Q: One arginine on the target, thiamine monophosphate synthase from Geovibrionaceae, pairs with two acidic side chains of a 64-residue minibinder at once.

The target is: MKIMQILDYETFGERFIDIAGQCAPYADVIWFRIKERALVDEKAGRLREALPDTFLSLSLDAQTASKYGYDAVQLGKDSYIESVRRDFPKLRIGYSAHSMDELESKGVDYFTLSPIFFTKKNYEVKPLGTVDVSHIDSEIYALGGISSENINRLKGKGFAGVAGISFYREIKLLRSQCLLK

The starting binder is: MTFRETIAPESTEAMSFDELEDIYIMVTEGGGYEGVKDDPELKANYDYLIALYHRRSEEEARRR

Co-folded model of the target and the binder:
């Protein structure tokens, strides 16, 4: 399975560059997630400069992603996917799905599917749980409450990878677990 | 401990910054708002948690 580190600016703040450098050797994708629109341009530029060779995606803002040579943009239910395809044809498109029904054809390159788990303490609460996506011909990253302690429960379910904010804390271990069959 | 008990203000206000950050990540990582929007008490506590985390994050940053 591939590893997507969510680099969430609202969580990390100015630590985002140091965390990015820590994750880049072990992550297949770094998703820069930032909601503060006034900061997006400056922070996205700094991240690309720090990580010139990493596969980077940016939340929603396809123009800024294109401006700084990001590889992808992460879109959701209120996004205009066709417009992004037309106006930014070099960008890959990831889509934030929250149900199995959203994994149908949307003209995107890959999905995140969330939430899979809440926490270790809340494993008995299963909004999606241990779903099997093997029948779906799409690249799907499992997201939500995934750690070294539960990642093995997702093996053989058809997921191309896993995504999370906390992954940086144990990313070497997660990388080794994703390489094991 | 249930999700409702975990995000209640009497619980979150008692947390260390590191504990609060862990809960904040848990609820925001996969778009947790949809799970609480139809329960007014959970929604209020969710919004309080978000605001509490950001206030304490600013305080931690100023200590440096």
């Amino acid at each position: 399975m591939k590893i997507m580190q969510i680099l969430d600016y609202e969580t990390f703040g100015e630590r985002f560059i140091d965390i990015a450098g820590q994750c880049a050797p072990y992550a297949d994708v770094i998703w820069f997630r930032i909601k503060e629109r006034a900061l997006v341009d400056e922070k996205a530029g700094r991240l690309r400069e720090a990580l010139p060779d990493t596969f980077l995606s940016l939340s929603l803002d396809a123009q800024t992603a294109s401006k700084y040579g990001y590889d992808a943009v992460q879109l959701g239910k209120d996004s205009y996917i066709e417009s992004v395809r037309r106006d930014f044809p070099k960008l890959r498109i990831g889509y934030s799905a929250h149900s199995m029904d959203e994994l149908e054809s949307k003209g995107v390159d890959y999905f995140t599917l969330s939430p899979i788990f809440f926490t270790k303490k809340n494993y008995e609460v299963k909004p999606l749980g241990t779903v099997d996506v093997s029948h779906i011909d799409s690249e799907i990253y499992a997201l939500g409450g995934i750690s070294s302690e539960n990642i093995n429960r997702l093996k053989g379910k058809g997921f191309a990878g896993v995504a999370g904010i906390s992954f940086y804390r144990e990313i070497k271990l997660l990388r080794s677990q994703c390489l094991l069959k | 401990m249930t999700f409702r008990e975990t995000i209640a203000p009497e619980s979150t206000e008692a947390m260390s910054f590191d504990e609060l950050e862990d809960i904040y990540i848990m609820v925001t990582e996969g778009g947790g708002y949809e799970g609480v929007k139809d329960d007014p008490e959970l929604k209020a506590n969710y919004d309080y948690l978000i605001a509490l985390y950001h206030r304490r994050s600013e305080e931690e940053a100023r200590r440096r």

What surrounds that arginine?

A: It is Arg169, salt-bridged to Glu21 and Asp22 in the binder's third helix. That helix also lies against target Thr11, Phe118 and Ile165, while the fifth helix reaches the Thr11 backbone. All structures and effects here come from computation, not from laboratory measurement.

Q: With the starting binder as the template, meaning the best design so far, what does E29D do?

A: Predicted binding is essentially unchanged. In the third helix, Glu29 touches target Leu143, Gly164 and Ile165 and hydrogen-bonds to Arg33, Gly145 and Ile165. The shorter Asp29 bonds to target His98 instead, in a different binding orientation. The template stays.

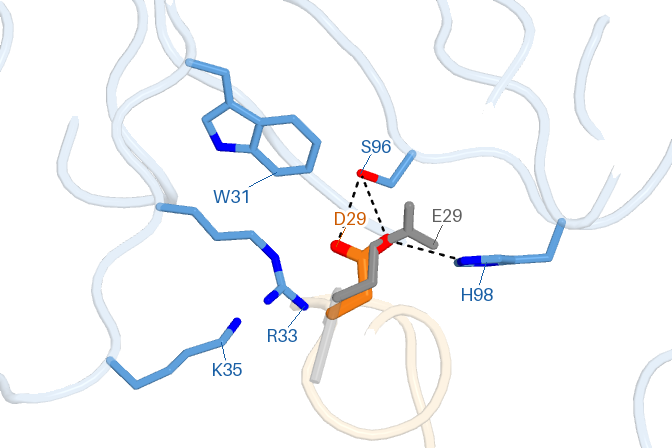
E29D near target Arg33 and His98, with the old binder overlaid on the new pose, the old side chain gray, the new one orange and target residues blue. Dashes in these pictures mark polar contacts in a single prediction; the text counts only contacts that most of the models share.

Q: What about E21K with G30I?

A: Predicted binding is weaker. Glu21 forms salt bridges with target Arg15 and Arg169, and the Gly30 backbone bonds to target Ser114. The candidate cannot be placed reliably. Charge repulsion or crowding could be responsible, but the edits are not separated.

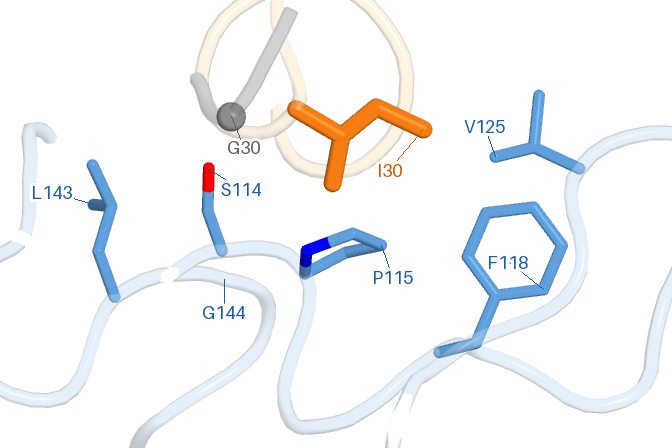
G30I beside target Ser114, Phe118 and Leu143.

Q: And G30W alone?

A: It is expected to reduce affinity. No dependable binding arrangement emerges, so it is only an inference that the space by target Ser114 suits glycine better than a bulky residue.

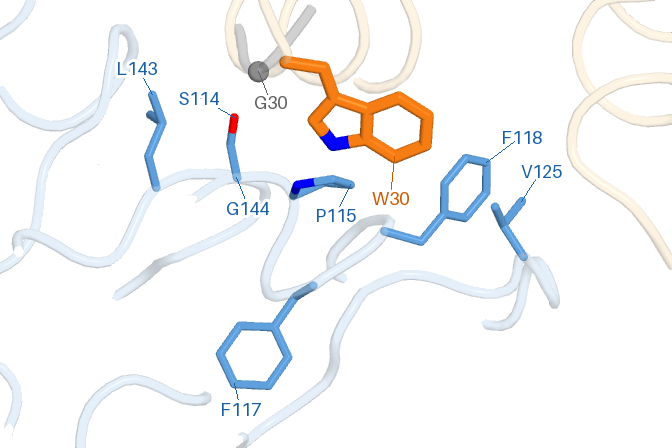
G30W beside target Ser114, Phe117 and Phe118.

Q: How does a candidate with M26I and Y53H fare?

A: The predicted effect is negative. Met26 rests against target Phe118 and Thr119, while Tyr53, in the fifth helix, bonds to the target's Thr11 backbone. Both replacements have less reach, but their contacts are uncertain and neither can be blamed alone.

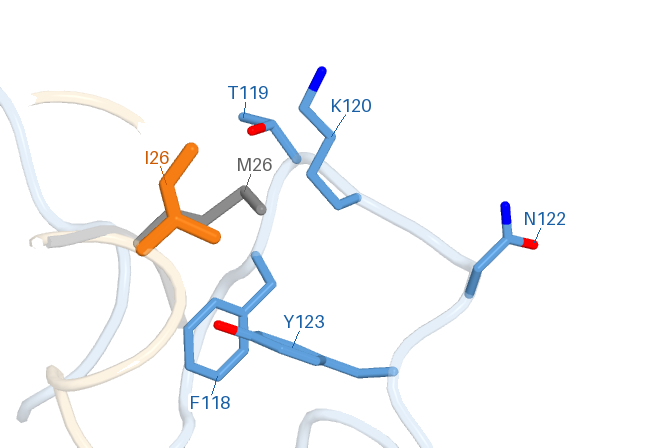
M26I near target Phe118, Thr119 and Tyr123.

Q: What happens with D22Y and E34D?

A: Predicted binding is reduced, with no trustworthy placement. Tyrosine cannot keep Asp22's salt bridge to target Arg169. That seems the likelier cost, since Glu34, in the fourth helix, only grazes target Lys77.

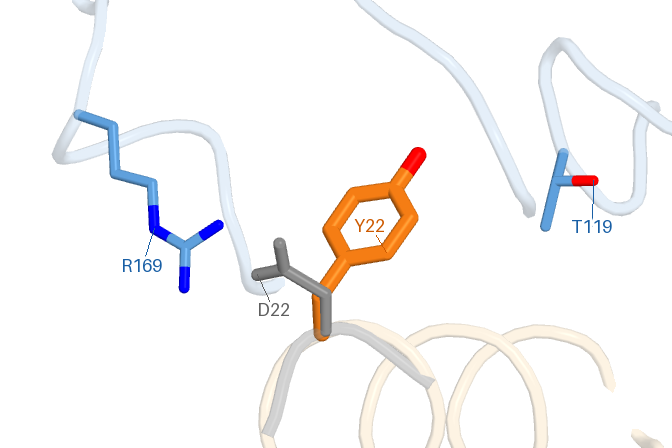
D22Y overlaid on the earlier pose, near target Thr119 and Arg169.

Q: What does Y24E do?

A: It is predicted to diminish binding. Tyr24 lies against target Thr11, and the candidate's position is unresolved. Exchanging the ring for a charged group plausibly sacrifices that packing.

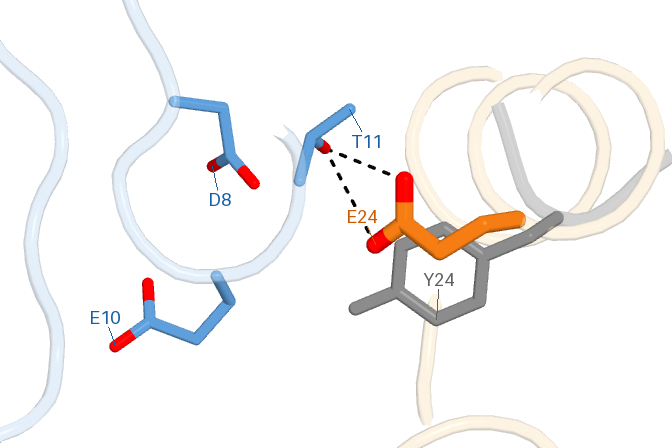
Y24E near target Asp8, Glu10 and Thr11.

Q: And E34D by itself?

A: Predicted binding is about the same, so the template stays. The glancing contact with target Lys77 disappears, and binder Phe3 and Met26 pick up target Tyr123. This points to D22Y as the problem in the earlier pair.

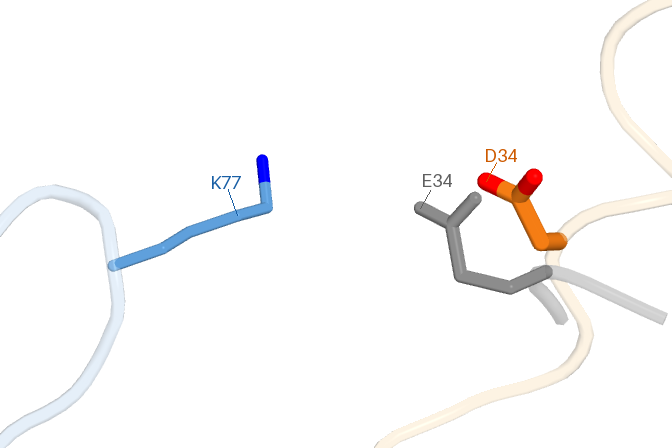
E34D beside target Lys77.

Q: What about E29F?

A: It is expected to enhance affinity greatly, and this candidate becomes the template. Glu29's hydrogen bonds vanish, yet Phe29 makes no stable contact here. The binder shifts, bringing its Phe17 against target Arg15 and its Asp18 against target Arg169, while its Thr28 releases target Arg33. The gain may come from this repositioning, since local contacts do not explain it.

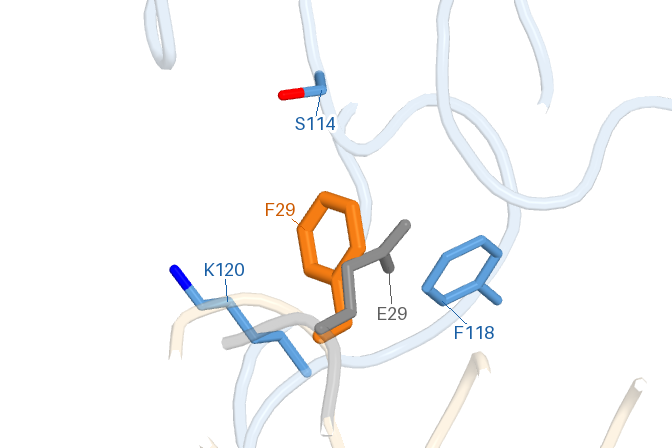
E29F with the old binder overlaid on the new pose, near target Ser114, Phe118 and Lys120.

Q: How does H54A compare with that template?

A: Predicted binding is weaker. His54, in the fifth helix, hydrogen-bonds to the backbone of target Glu10, which alanine's side chain cannot do. The binder shifts and finds contacts elsewhere, apparently without making up the loss.

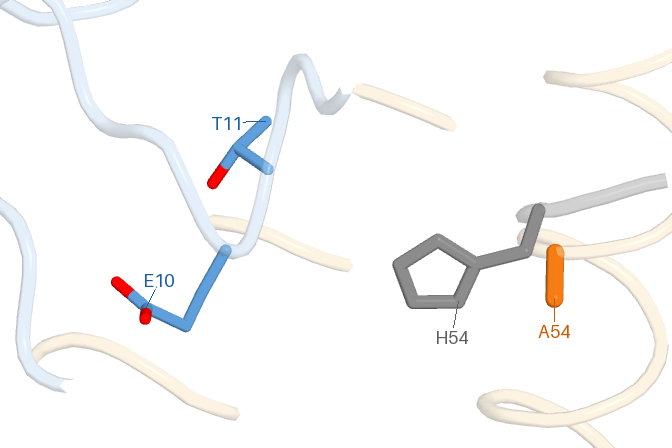
H54A beside target Glu10 and Thr11.

Q: What does I25Q do?

A: It is predicted to diminish binding sharply. Ile25, in the third helix, packs against target Thr11 and Ile165. With glutamine there is no convincing fit, suggesting that this spot needs a nonpolar side chain.

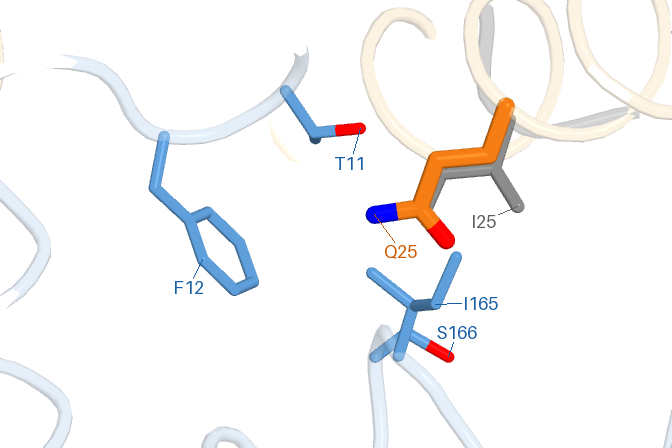
I25Q overlaid on the earlier pose, near target Thr11, Phe12 and Ile165.

Q: And Y24S together with H54K?

A: The predicted effect is negative. Tyr24 and His54 both bond to the target's Glu10 backbone, and Tyr24 also covers target Thr11. Ser24 holds neither contact, and Lys54 merely brushes Glu10. Binder Ser57 and Ala61 also lose target Arg15. Either edit could contribute.

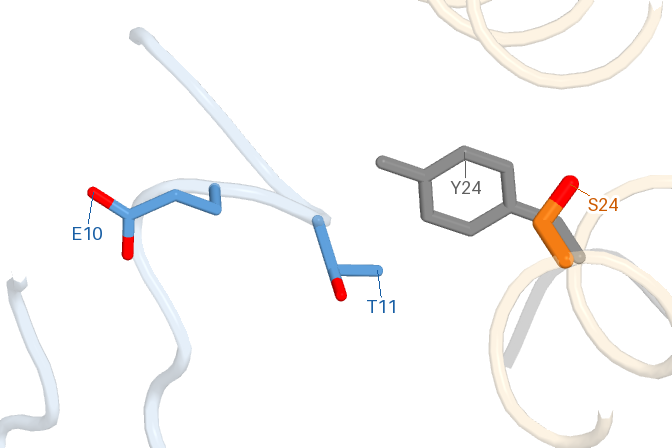
Y24S beside target Glu10 and Thr11.

Q: What about Y33S with G35T?

A: Predicted binding is improved, and both edits join the template. Neither of these fourth-helix positions contacts the target consistently, before or after. The contacts leave the gain unexplained, and neither edit can take individual credit.

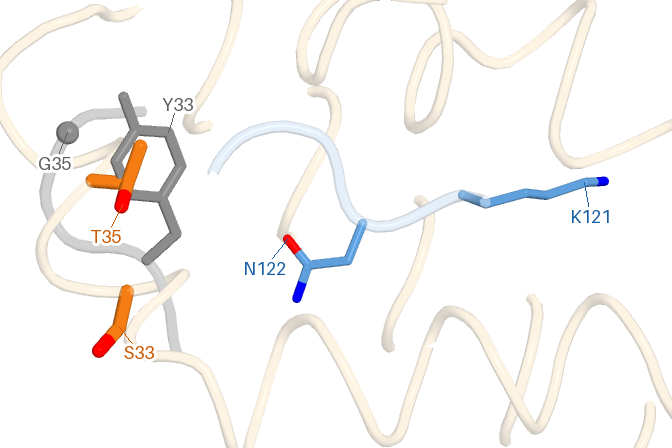
Y33S and G35T with target Lys121 and Asn122.

Q: How does M26E fare?

A: Predicted binding is essentially unchanged. Met26 leans on target Phe118, whereas Glu26 touches and hydrogen-bonds to target Thr119. One interaction may offset the other, and the template keeps methionine.

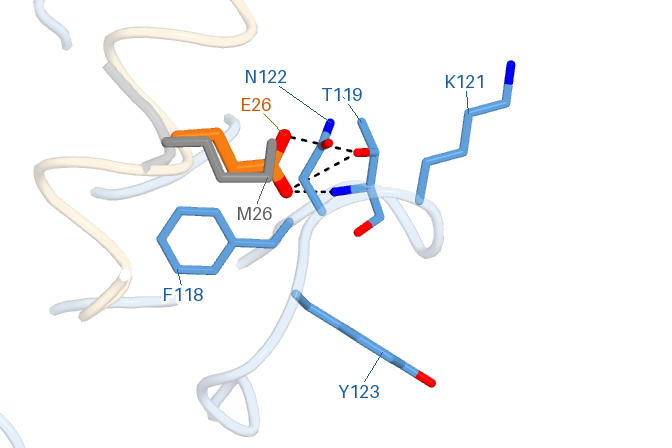
M26E near target Phe118 and Thr119.

Q: And D18E on the binder?

A: The predicted effect is neutral, so it is not carried forward. Both residues lie against target Arg169 and bond to it through their backbone. Only aspartate adds a salt bridge, which seems dispensable here.

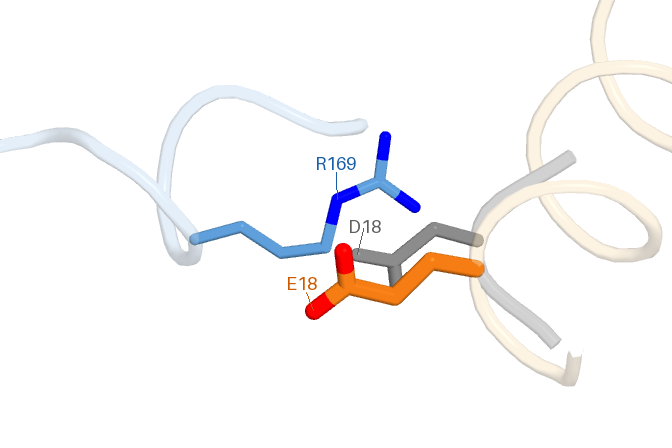
D18E beside target Arg169.

Q: What happens with I25S?

A: It is expected to reduce affinity greatly. Ile25 sits against target Ile165, and the serine candidate has no reliable placement. Small and larger polar replacements now agree, supporting a need for hydrophobic packing.

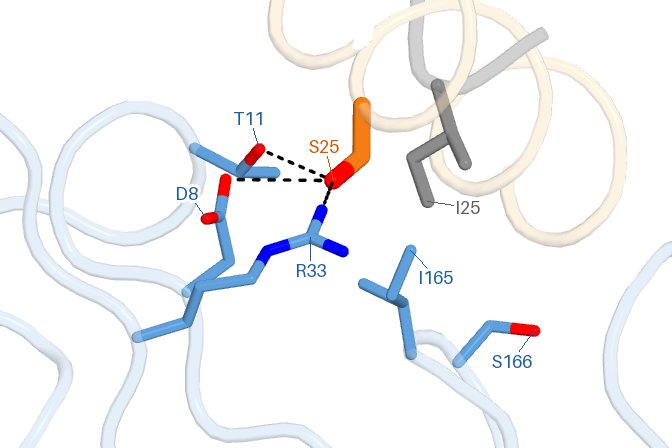
I25S near target Thr11, Ile165 and Ser166.

Q: What about M1I with Y53I?

A: Predicted binding is reduced, and the binder sits differently. Ile53 still touches target Thr11 but lacks tyrosine's hydrogen bonds to the Thr11 backbone and target Arg15. At the binder's tip, previously free of lasting contacts, Ile1 gains a backbone bond to target Glu124. Losing the hydroxyl may matter most, though that is not isolated.

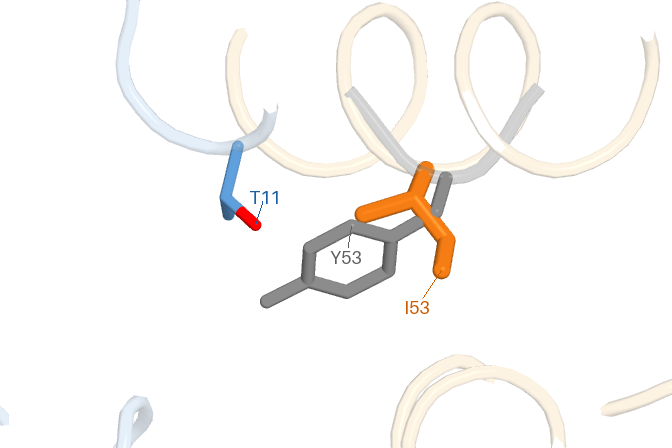
Y53I with the old binder overlaid on the new pose, beside target Thr11.

Q: What does S57N do?

A: It is predicted to boost binding and enters the template. Ser57, in the fifth helix, bonds to target Arg15. Asn57 keeps that bond, packs against target Phe12 and bonds to the backbones of Thr11 and Phe12, probably because its amide reaches farther. Binder Glu60 also meets Arg15, while Tyr53 lets go of it.

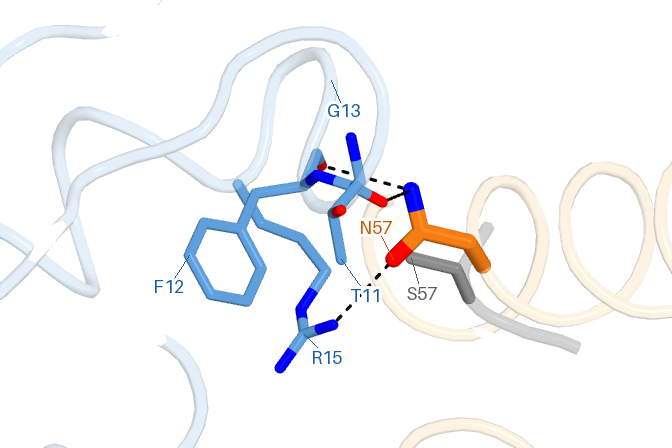
S57N among target Thr11, Phe12, Gly13 and Arg15.

Q: Which candidate is best overall?

A: The one carrying E29F, Y33S, G35T and S57N. Its predicted binding is far stronger than the starting binder's, and its interface is modelled with confidence. In this complex, Phe29 does pack against target Asp8, Arg33 and Ile165.

Its sequence is: MTFRETIAPESTEAMSFDELEDIYIMVTFGGGSETVKDDPELKANYDYLIALYHRRNEEEARRR

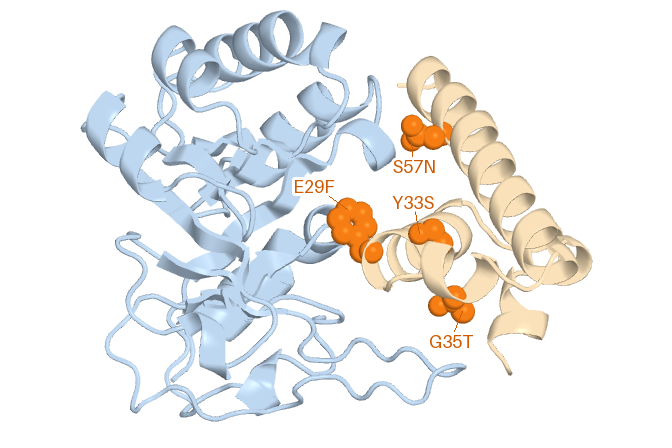
The final complex, with the target pale blue, the binder pale orange and side chains that differ from the start as orange spheres.

Q: So what does this target want from a binder?

A: The predictions favor a third helix with a hydrophobic center, Ile25 and Phe29, against target Ile165. Beside it, acidic Glu21 and Asp22 pair with target Arg169, and Glu21 also with Arg15. They also favor side chains that can hydrogen-bond to the target backbone from Glu10 to Phe12, as Tyr24, Tyr53, His54 and Asn57 do.

Binder positions 18, 26 and 34 tolerate the acidic replacements tried. Above all, the predictions argue against polar residues at 25, and also against bulk at 30 and giving up Tyr24 or His54. Replacing Glu21, Asp22 or Tyr53 looks unfavorable too, though that evidence comes from paired edits.